Side-chain changes in a minibinder against a Clostridium novyi DNA glycosylase

The target is a putative 3-methyladenine DNA glycosylase from Clostridium novyi. Its binding site spans helices, strands and loops, mixing tyrosines and nonpolar side chains with charged groups.

Target sequence: MKRLNREFYTRDTIEVAKDLLGKIIVVENETKLLGKIVEVEAYGGISDKAAHSYGNRKTERTKIMYEEGGYVYVFQIYGMYNCLNIVSSKKDVPEAVLIRAVEPIENIDDFSKNRYGKDFNELTKYQQKNITNGPGKLCMAMNITKKFNGLDLCKDNIYIVDNKEEFEIVASKRIGIDYAEEAKDYLWRFYIKDSKYVSKK

Starting minibinder, 90 residues: RSARARRYAAELRRAIREARSGAEAVRQLERLMEIVAEMARDPDDELRDEAMRLYMSLDGMLMAVEAKGGTDYRKLKRELLSLVDRVLGS

Modelled complex:
Amino acid sequence: MKRLNREFYTRDTIEVAKDLLGKIIVVENETKLLGKIVEVEAYGGISDKAAHSYGNRKTERTKIMYEEGGYVYVFQIYGMYNCLNIVSSKKDVPEAVLIRAVEPIENIDDFSKNRYGKDFNELTKYQQKNITNGPGKLCMAMNITKKFNGLDLCKDNIYIVDNKEEFEIVASKRIGIDYAEEAKDYLWRFYIKDSKYVSKK
Amino acid sequence: RSARARRYAAELRRAIREARSGAEAVRQLERLMEIVAEMARDPDDELRDEAMRLYMSLDGMLMAVEAKGGTDYRKLKRELLSLVDRVLGS
Repeated sequence: MKRLNREFYTRDTIEVAKDLLGKIIVVENETKLLGKIVEVEAYGGISDKAAHSYGNRKTERTKIMYEEGGYVYVFQIYGMYNCLNIVSSKKDVPEAVLIRAVEPIENIDDFSKNRYGKDFNELTKYQQKNITNGPGKLCMAMNITKKFNGLDLCKDNIYIVDNKEEFEIVASKRIGIDYAEEAKDYLWRFYIKDSKYVSKK
Repeated sequence: RSARARRYAAELRRAIREARSGAEAVRQLERLMEIVAEMARDPDDELRDEAMRLYMSLDGMLMAVEAKGGTDYRKLKRELLSLVDRVLGS
């Protein structure tokens, strides 16, 4: 499997977001976990009232967003849930793509153990359906933690590989950003039509 | 919605309605996160998933309030009640 290069990530953030759909995230630790990206959200940096970098807010939390595209931004909410973001665009343009959902491709029992401590066939139907259909869920399932923050997708043990697949993309509003004024209405959430792993259709 | 989901929603709505001023918005948001922490430990998988959704929105609201150095408390209250309704139902 061929790792995506720097030039993939340094493009326009909306293009990166759409092109990430169908690609496979690989996390290599003690095991190798493969998840196909099925839902993303674009965050448009200093002018986007939903973005952590809105207003050119450069803090210890957001400074990684200012790197060139291809770096990982993981933030943790209330010490419990991690959210995986892919830094995009050029250096000093603090834009990113949030990974909202994946389809497990390999090692489903490891995904399952990470989420629920059991093999996949021991899960309830609800648990099986909802194993990776949300940003915190996929991070739990793939053991993506705050330790991944600042890693480089072009070099490190988390990376994205190309996957040629044809599908229809749906553009929709981002989820959970009603506080973001006009930005709440931008159609900057993209997902693979008919994927059963999308968090909200 | 389950009876437990309705009880969490009622507790959250009560805490939202008790706020008196925007000057306490950060403390209010942190209190709501404490209630959601109880949901995050609930044995019901659906409630734990809903806790994740609530956390995502509350974290974003907290960052927005901190960036502005305050907020219109009536607007914040409406947004919080709307959030609870969307995630947990009324």

The binder meets the site mainly through helix 3, with further contacts from helices 2 and 4. Each mutant is made from the running best, initially the starting design, and compared with it. All structures and binding outcomes here are computed, and none has been measured.

1. The Asp49Gln variant is predicted to lose much of its affinity for the target. On binder helix 3, Asp49 forms salt bridges with the target's Arg115 and Lys137 and a hydrogen bond to its Tyr126. Glutamine can form hydrogen bonds but carries no charge, and the mutant cannot be placed reliably on the target. This basic patch probably needs a negative partner, although the extra length of glutamine may also matter. Asp49 stays.

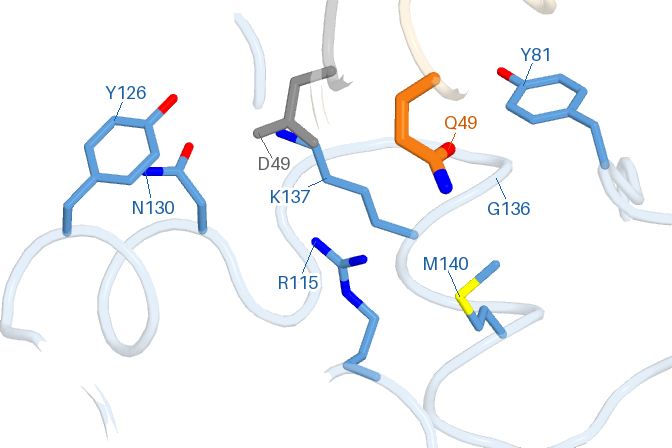
The binder's Asp49Gln change, with the old side chain in gray, the new one in orange and target residues, including Arg115, Tyr126 and Lys137, in blue. Here and below, any dashes link polar atoms that lie close in one sampled model; the text counts only contacts that most of the models share.

2. With Met33Lys/Asp45Glu/Met63Arg/Arg86Glu in place, predicted binding falls sharply. Binder Glu45 keeps the contacts of the aspartate, while Lys33 and Arg63 add hydrogen bonds to target Tyr78 and His52, respectively. However, Arg63 lies near the target's positive Arg61, and binder Glu86 faces the negative target Asp178, formerly a salt-bridge partner, even as it pairs with target Lys200. Binder Asp49 also loses its bridge to target Arg115. Repulsion may outweigh the new bonds, but no single change can be blamed, and none is kept.

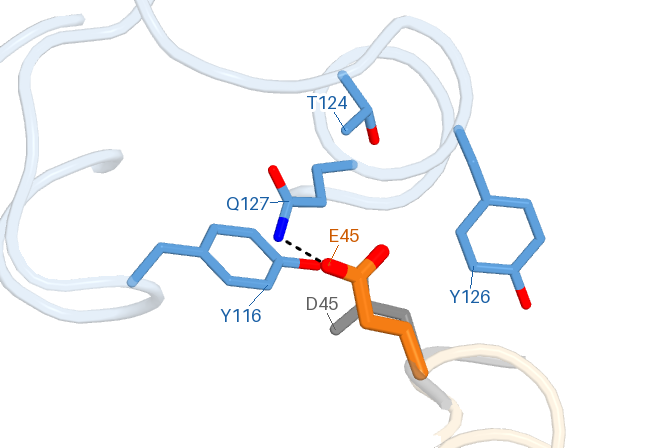
Binder Asp45Glu beside target Tyr116, Thr124, Tyr126 and Gln127.

3. Grafting Arg48Ala/Gly60Ser/Glu79Gly/Arg86Glu onto the running best loosens its modeled grip on the target. On binder helix 3, position 48 only grazes target Tyr81 with either side chain, and Ser60 settles against target Tyr179. On helix 4, Gly79 gives up contact with that ring, and Glu86 again trades target Asp178 for Lys200. Binder Ser57 also loses its hydrogen bond to the backbone of target Gly176. A weaker hold on this target loop is a plausible cause, and the set is discarded.

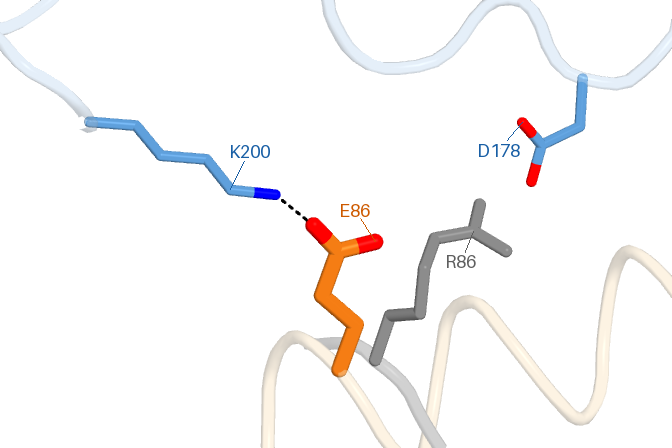
Binder Arg86Glu with target Asp178 and Lys200.

4. Introducing Asp45Asn/Ser57Gln/Asp59Val/Ala64Leu into the binder greatly lowers its predicted affinity. All of these changes lie on helix 3. Beforehand, binder Asp45 and Ser57 form hydrogen bonds to target Gln127 and Gly176, binder Asp59 pairs with target Arg61, and binder Ala64 touches target Tyr179. Valine cannot preserve a salt bridge, which may contribute, but the mutant yields no dependable complex and the effects cannot be separated. The starting design remains the running best.

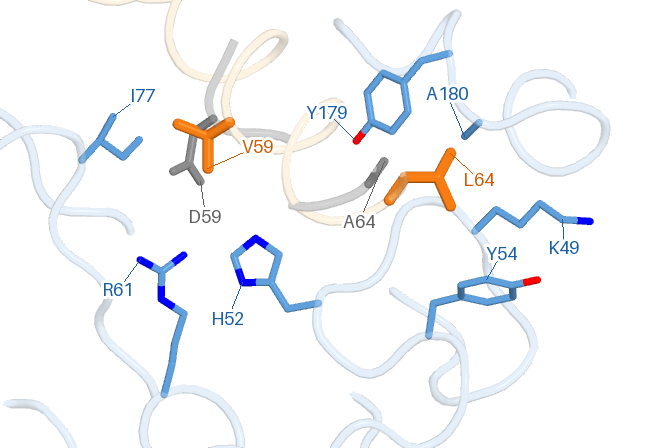
Binder Ala64Leu and Asp59Val amid target Lys49, His52, Tyr54, Arg61, Ile77 and Tyr179.

5. The modeled complex suggests that Lys75His, versus the running best, does not appreciably change binding. Lys75, on binder helix 4, only brushes target Glu181, and histidine makes no lasting contact. There seems to be little to lose at this position in the starting design, and lysine is retained.

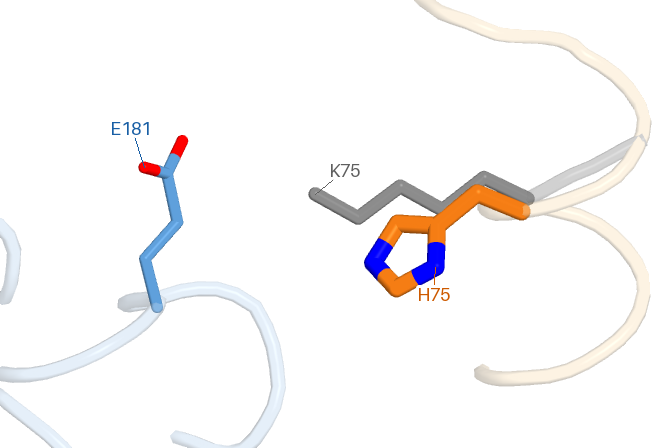
Binder Lys75His near target Glu181.

6. Swap in Arg86His and the design is expected to end up a weaker binder. The salt bridge from binder helix 4 to target Asp178 gives way to simple contact with target Lys201, and binder Ser57 loses its hydrogen bond. Histidine is shorter than arginine and mostly neutral, so reach and positive charge probably both matter, consistent with the mutants containing Arg86Glu. Arg86 stays.

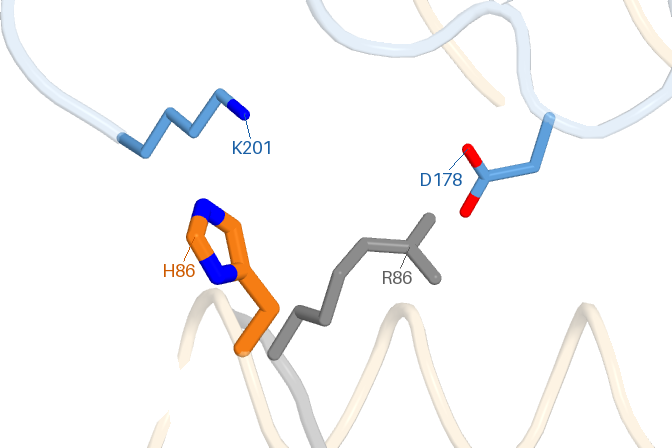
Binder Arg86His with target Asp178 and Lys201.

7. The Ile35Leu variant is predicted to keep roughly the affinity of the running best. Neither side chain at this position on binder helix 2 engages the target consistently, and the two are alike in size and hydrophobicity. Binder Met56 loses contact with target Pro135 at no evident cost. The change is not carried forward.

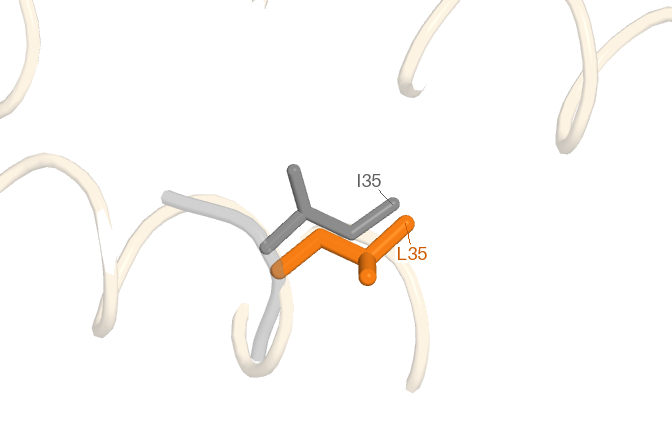
Binder Ile35Leu, with no target residue near enough to be drawn.

8. With Ala64Leu in place, predicted binding rises. Alanine on binder helix 3 touches only target Tyr179, whereas leucine also reaches the target's Lys49 and Tyr54. The larger nonpolar side chain probably fills space between these loop residues. Binder Lys75 also gains a salt bridge to target Glu181. This mutant becomes the running best. The same change appears in mutant 4, showing how a group of changes can conceal a useful member.

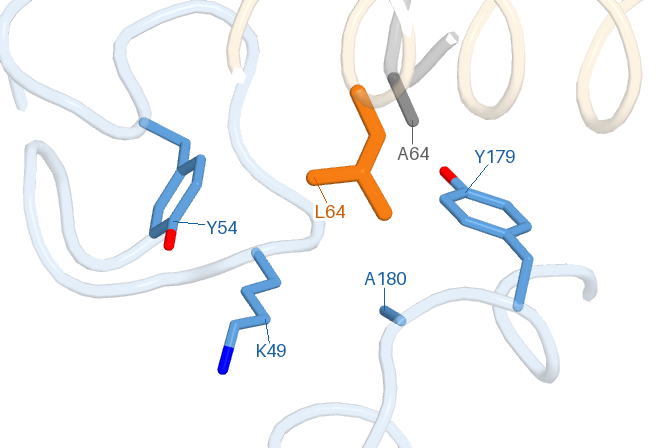
Binder Ala64Leu among target Lys49, Tyr54, Tyr179 and Ala180.

9. Grafting Ser57Arg onto the running best greatly loosens its computed grip. Arginine on binder helix 3 gains a salt bridge to target Asp178 but forfeits the serine's hydrogen bond to the backbone of target Gly176. Binder Lys75 and Glu79 also lose their respective contacts with target Glu181 and Tyr179. The bulky side chain may disturb the fit along this whole loop, costing more than a new ion pair repays. Ser57 is kept.

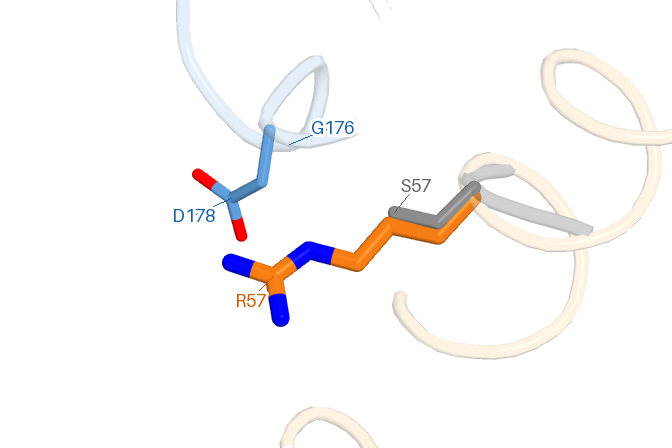
Binder Ser57Arg beside target Gly176 and Asp178.

10. Introducing Leu58Ser into the binder lowers its expected affinity. Neither residue makes sustained contact with the target, so the interface offers no direct explanation. Serine is more polar and a poorer helix former than leucine, and it may weaken helix 3 or its packing within the binder. Leu58 stays.

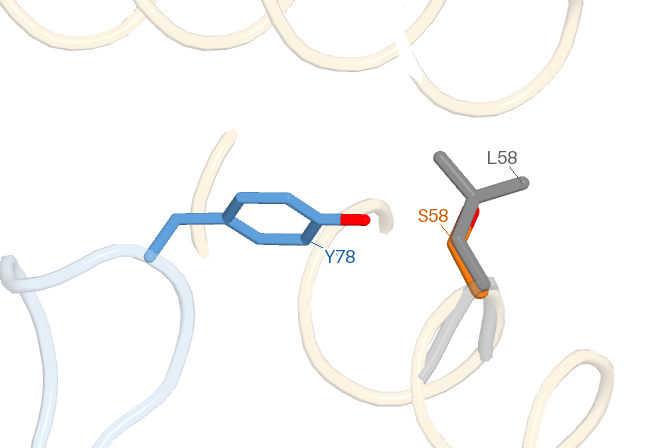
Binder Leu58Ser with target Tyr78.

11. The modeled complex suggests that Tyr55Ala, versus the running best, tightens binding. Tyrosine on binder helix 3 lies against the target's Ile77, Tyr78, Met80 and Tyr81. Alanine retains only the Tyr81 contact, while binder Met33 now reaches target Ile77. The ring may have been crowding this surface, so that removing it lets helix 2 fit better. Extensive contact need not be favorable contact. Tyr55Ala joins Ala64Leu in the running best.

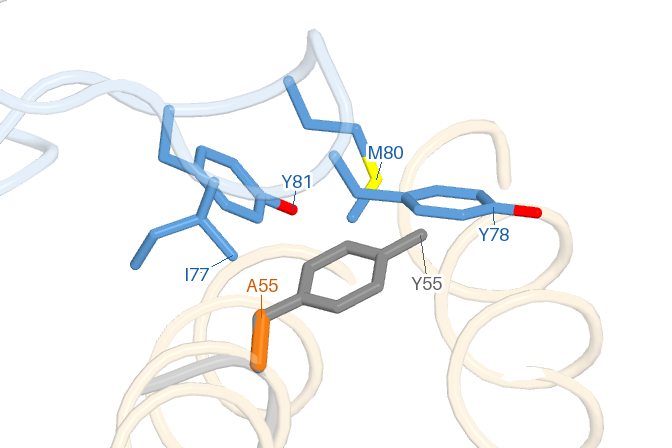
Binder Tyr55Ala facing target Ile77, Tyr78, Met80 and Tyr81.

12. Swap in Arg53Glu/Lys68Arg/Asp72Ser/Glu79Asp and the design is predicted to end up a slightly stronger binder. Binder positions 53, on helix 3, and 72, in a loop, have no persistent target contact before or after. Binder Arg68 preserves a salt bridge to target Glu181, though it no longer rests on target Tyr54 and lies near the target's positive Lys49. Binder Asp79 still touches target Tyr179, whose backbone gains a hydrogen bond from binder Lys75. The small gain cannot be assigned to one change, and all are carried forward.

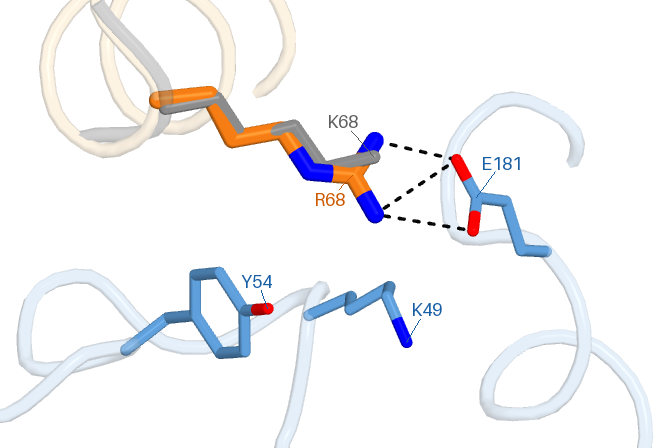
Binder Lys68Arg with target Lys49, Tyr54 and Glu181.

13. The Met61Ile variant is expected to keep about the affinity of the running best. Either side chain on binder helix 3 rests against target Tyr179, which apparently accepts both nonpolar shapes. Shifts elsewhere may cancel: binder Met63 gains contact with target Arg57, for example, while binder Leu64 leaves target Lys49. Met61 is retained.

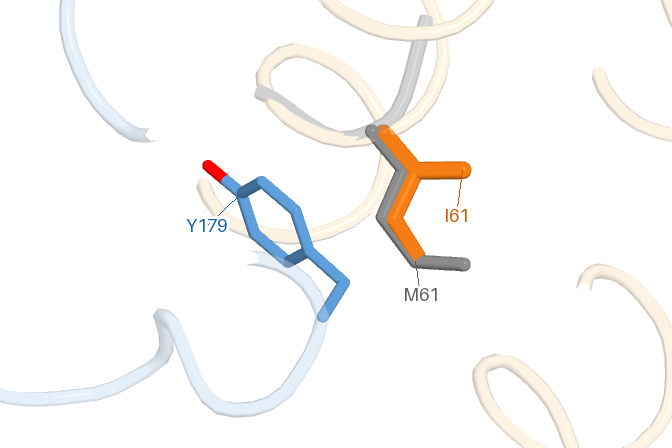
Binder Met61Ile against target Tyr179.

14. With Glu66Tyr in place, computed binding stays about level. The salt bridge from binder helix 3 to target Arg57 is replaced by tyrosine lying against that arginine. Binder Arg86 loses its bridge to target Asp178 but escapes the like charge of target Lys200, and binder Glu53 pairs with target Lys201. These exchanges appear to balance, and Glu66 stays.

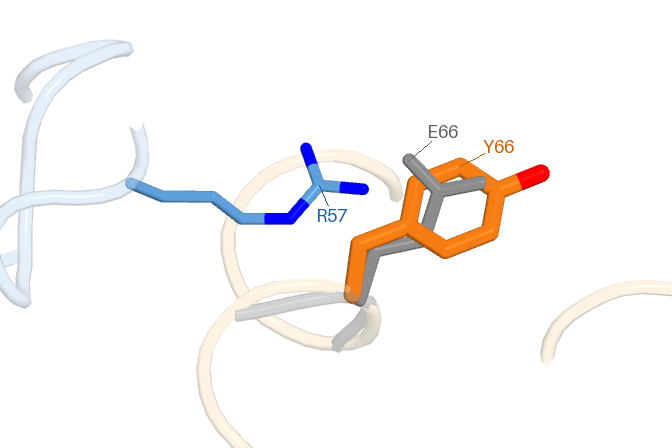
Binder Glu66Tyr beside target Arg57.

15. Grafting Glu46Leu/Arg48Trp/Met52Trp/Ser82Lys onto the running best severely loosens its predicted grip. Binder Leu46 still touches target Tyr126, while Lys82 on helix 4 loses a marginal contact with target Asp178. On helix 3, Met52 originally nestles among the target's Tyr81, Gly136, Lys137 and Met140. Trp52 instead meets target Tyr81, Cys83 and Pro135, leaving Lys137 and Met140 to binder Trp48. Binder Met33 and Ala37 lose target contacts, suggesting that the large rings displace helix 2, although no change is tested alone. The set is discarded.

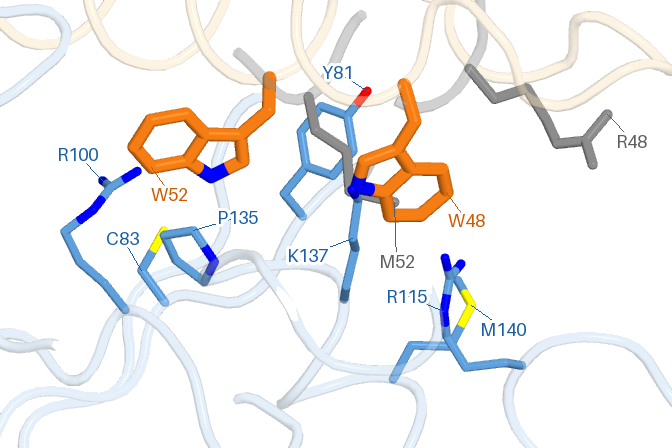
Binder Met52Trp and Arg48Trp among target Tyr81, Cys83, Pro135, Lys137 and Met140.

The best design overall is mutant 12, which carries Arg53Glu/Tyr55Ala/Ala64Leu/Lys68Arg/Asp72Ser/Glu79Asp relative to the start. It is predicted to bind far better than the starting design, and its interface is modeled with confidence.

Final sequence: RSARARRYAAELRRAIREARSGAEAVRQLERLMEIVAEMARDPDDELRDEAMELAMSLDGMLMLVEARGGTSYRKLKRDLLSLVDRVLGS

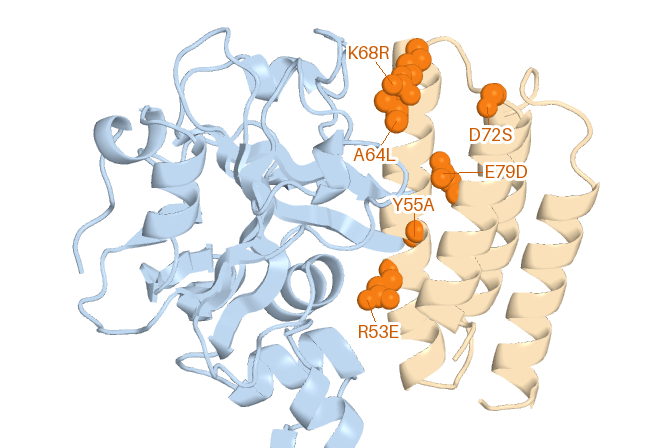
The final complex, with the target in pale blue, the binder in pale orange and side chains that differ from the start as orange spheres.

Against this target, the predictions favor a binder whose helix 3 combines matched charges with nonpolar packing. Aspartate at binder position 49, facing target Arg115 and Lys137, has the clearest support among the charges. Binder Asp59 pairs with target Arg61, and binder Met52, Met56 and Met63 supply packing, although none of these is tested alone. Size is best chosen position by position: leucine at binder position 64 to reach target Lys49, Tyr54 and Tyr179, alanine at 55 beside target Tyr81, and serine at 57 to bond with the backbone of target Gly176.

The predictions also favor basic binder residues opposite the target's acidic loop, notably Arg86 facing target Asp178, with binder Arg68 and Lys75 facing target Glu181. Binder positions 35, 61 and 66 tolerate the replacements tried, whereas Leu58 is better kept despite lacking stable target contact. The models disfavor neutralizing binder Asp49 or putting arginine at position 57 and, less certainly, placing an acid at position 86 or crowding positions 48 and 52 with large rings.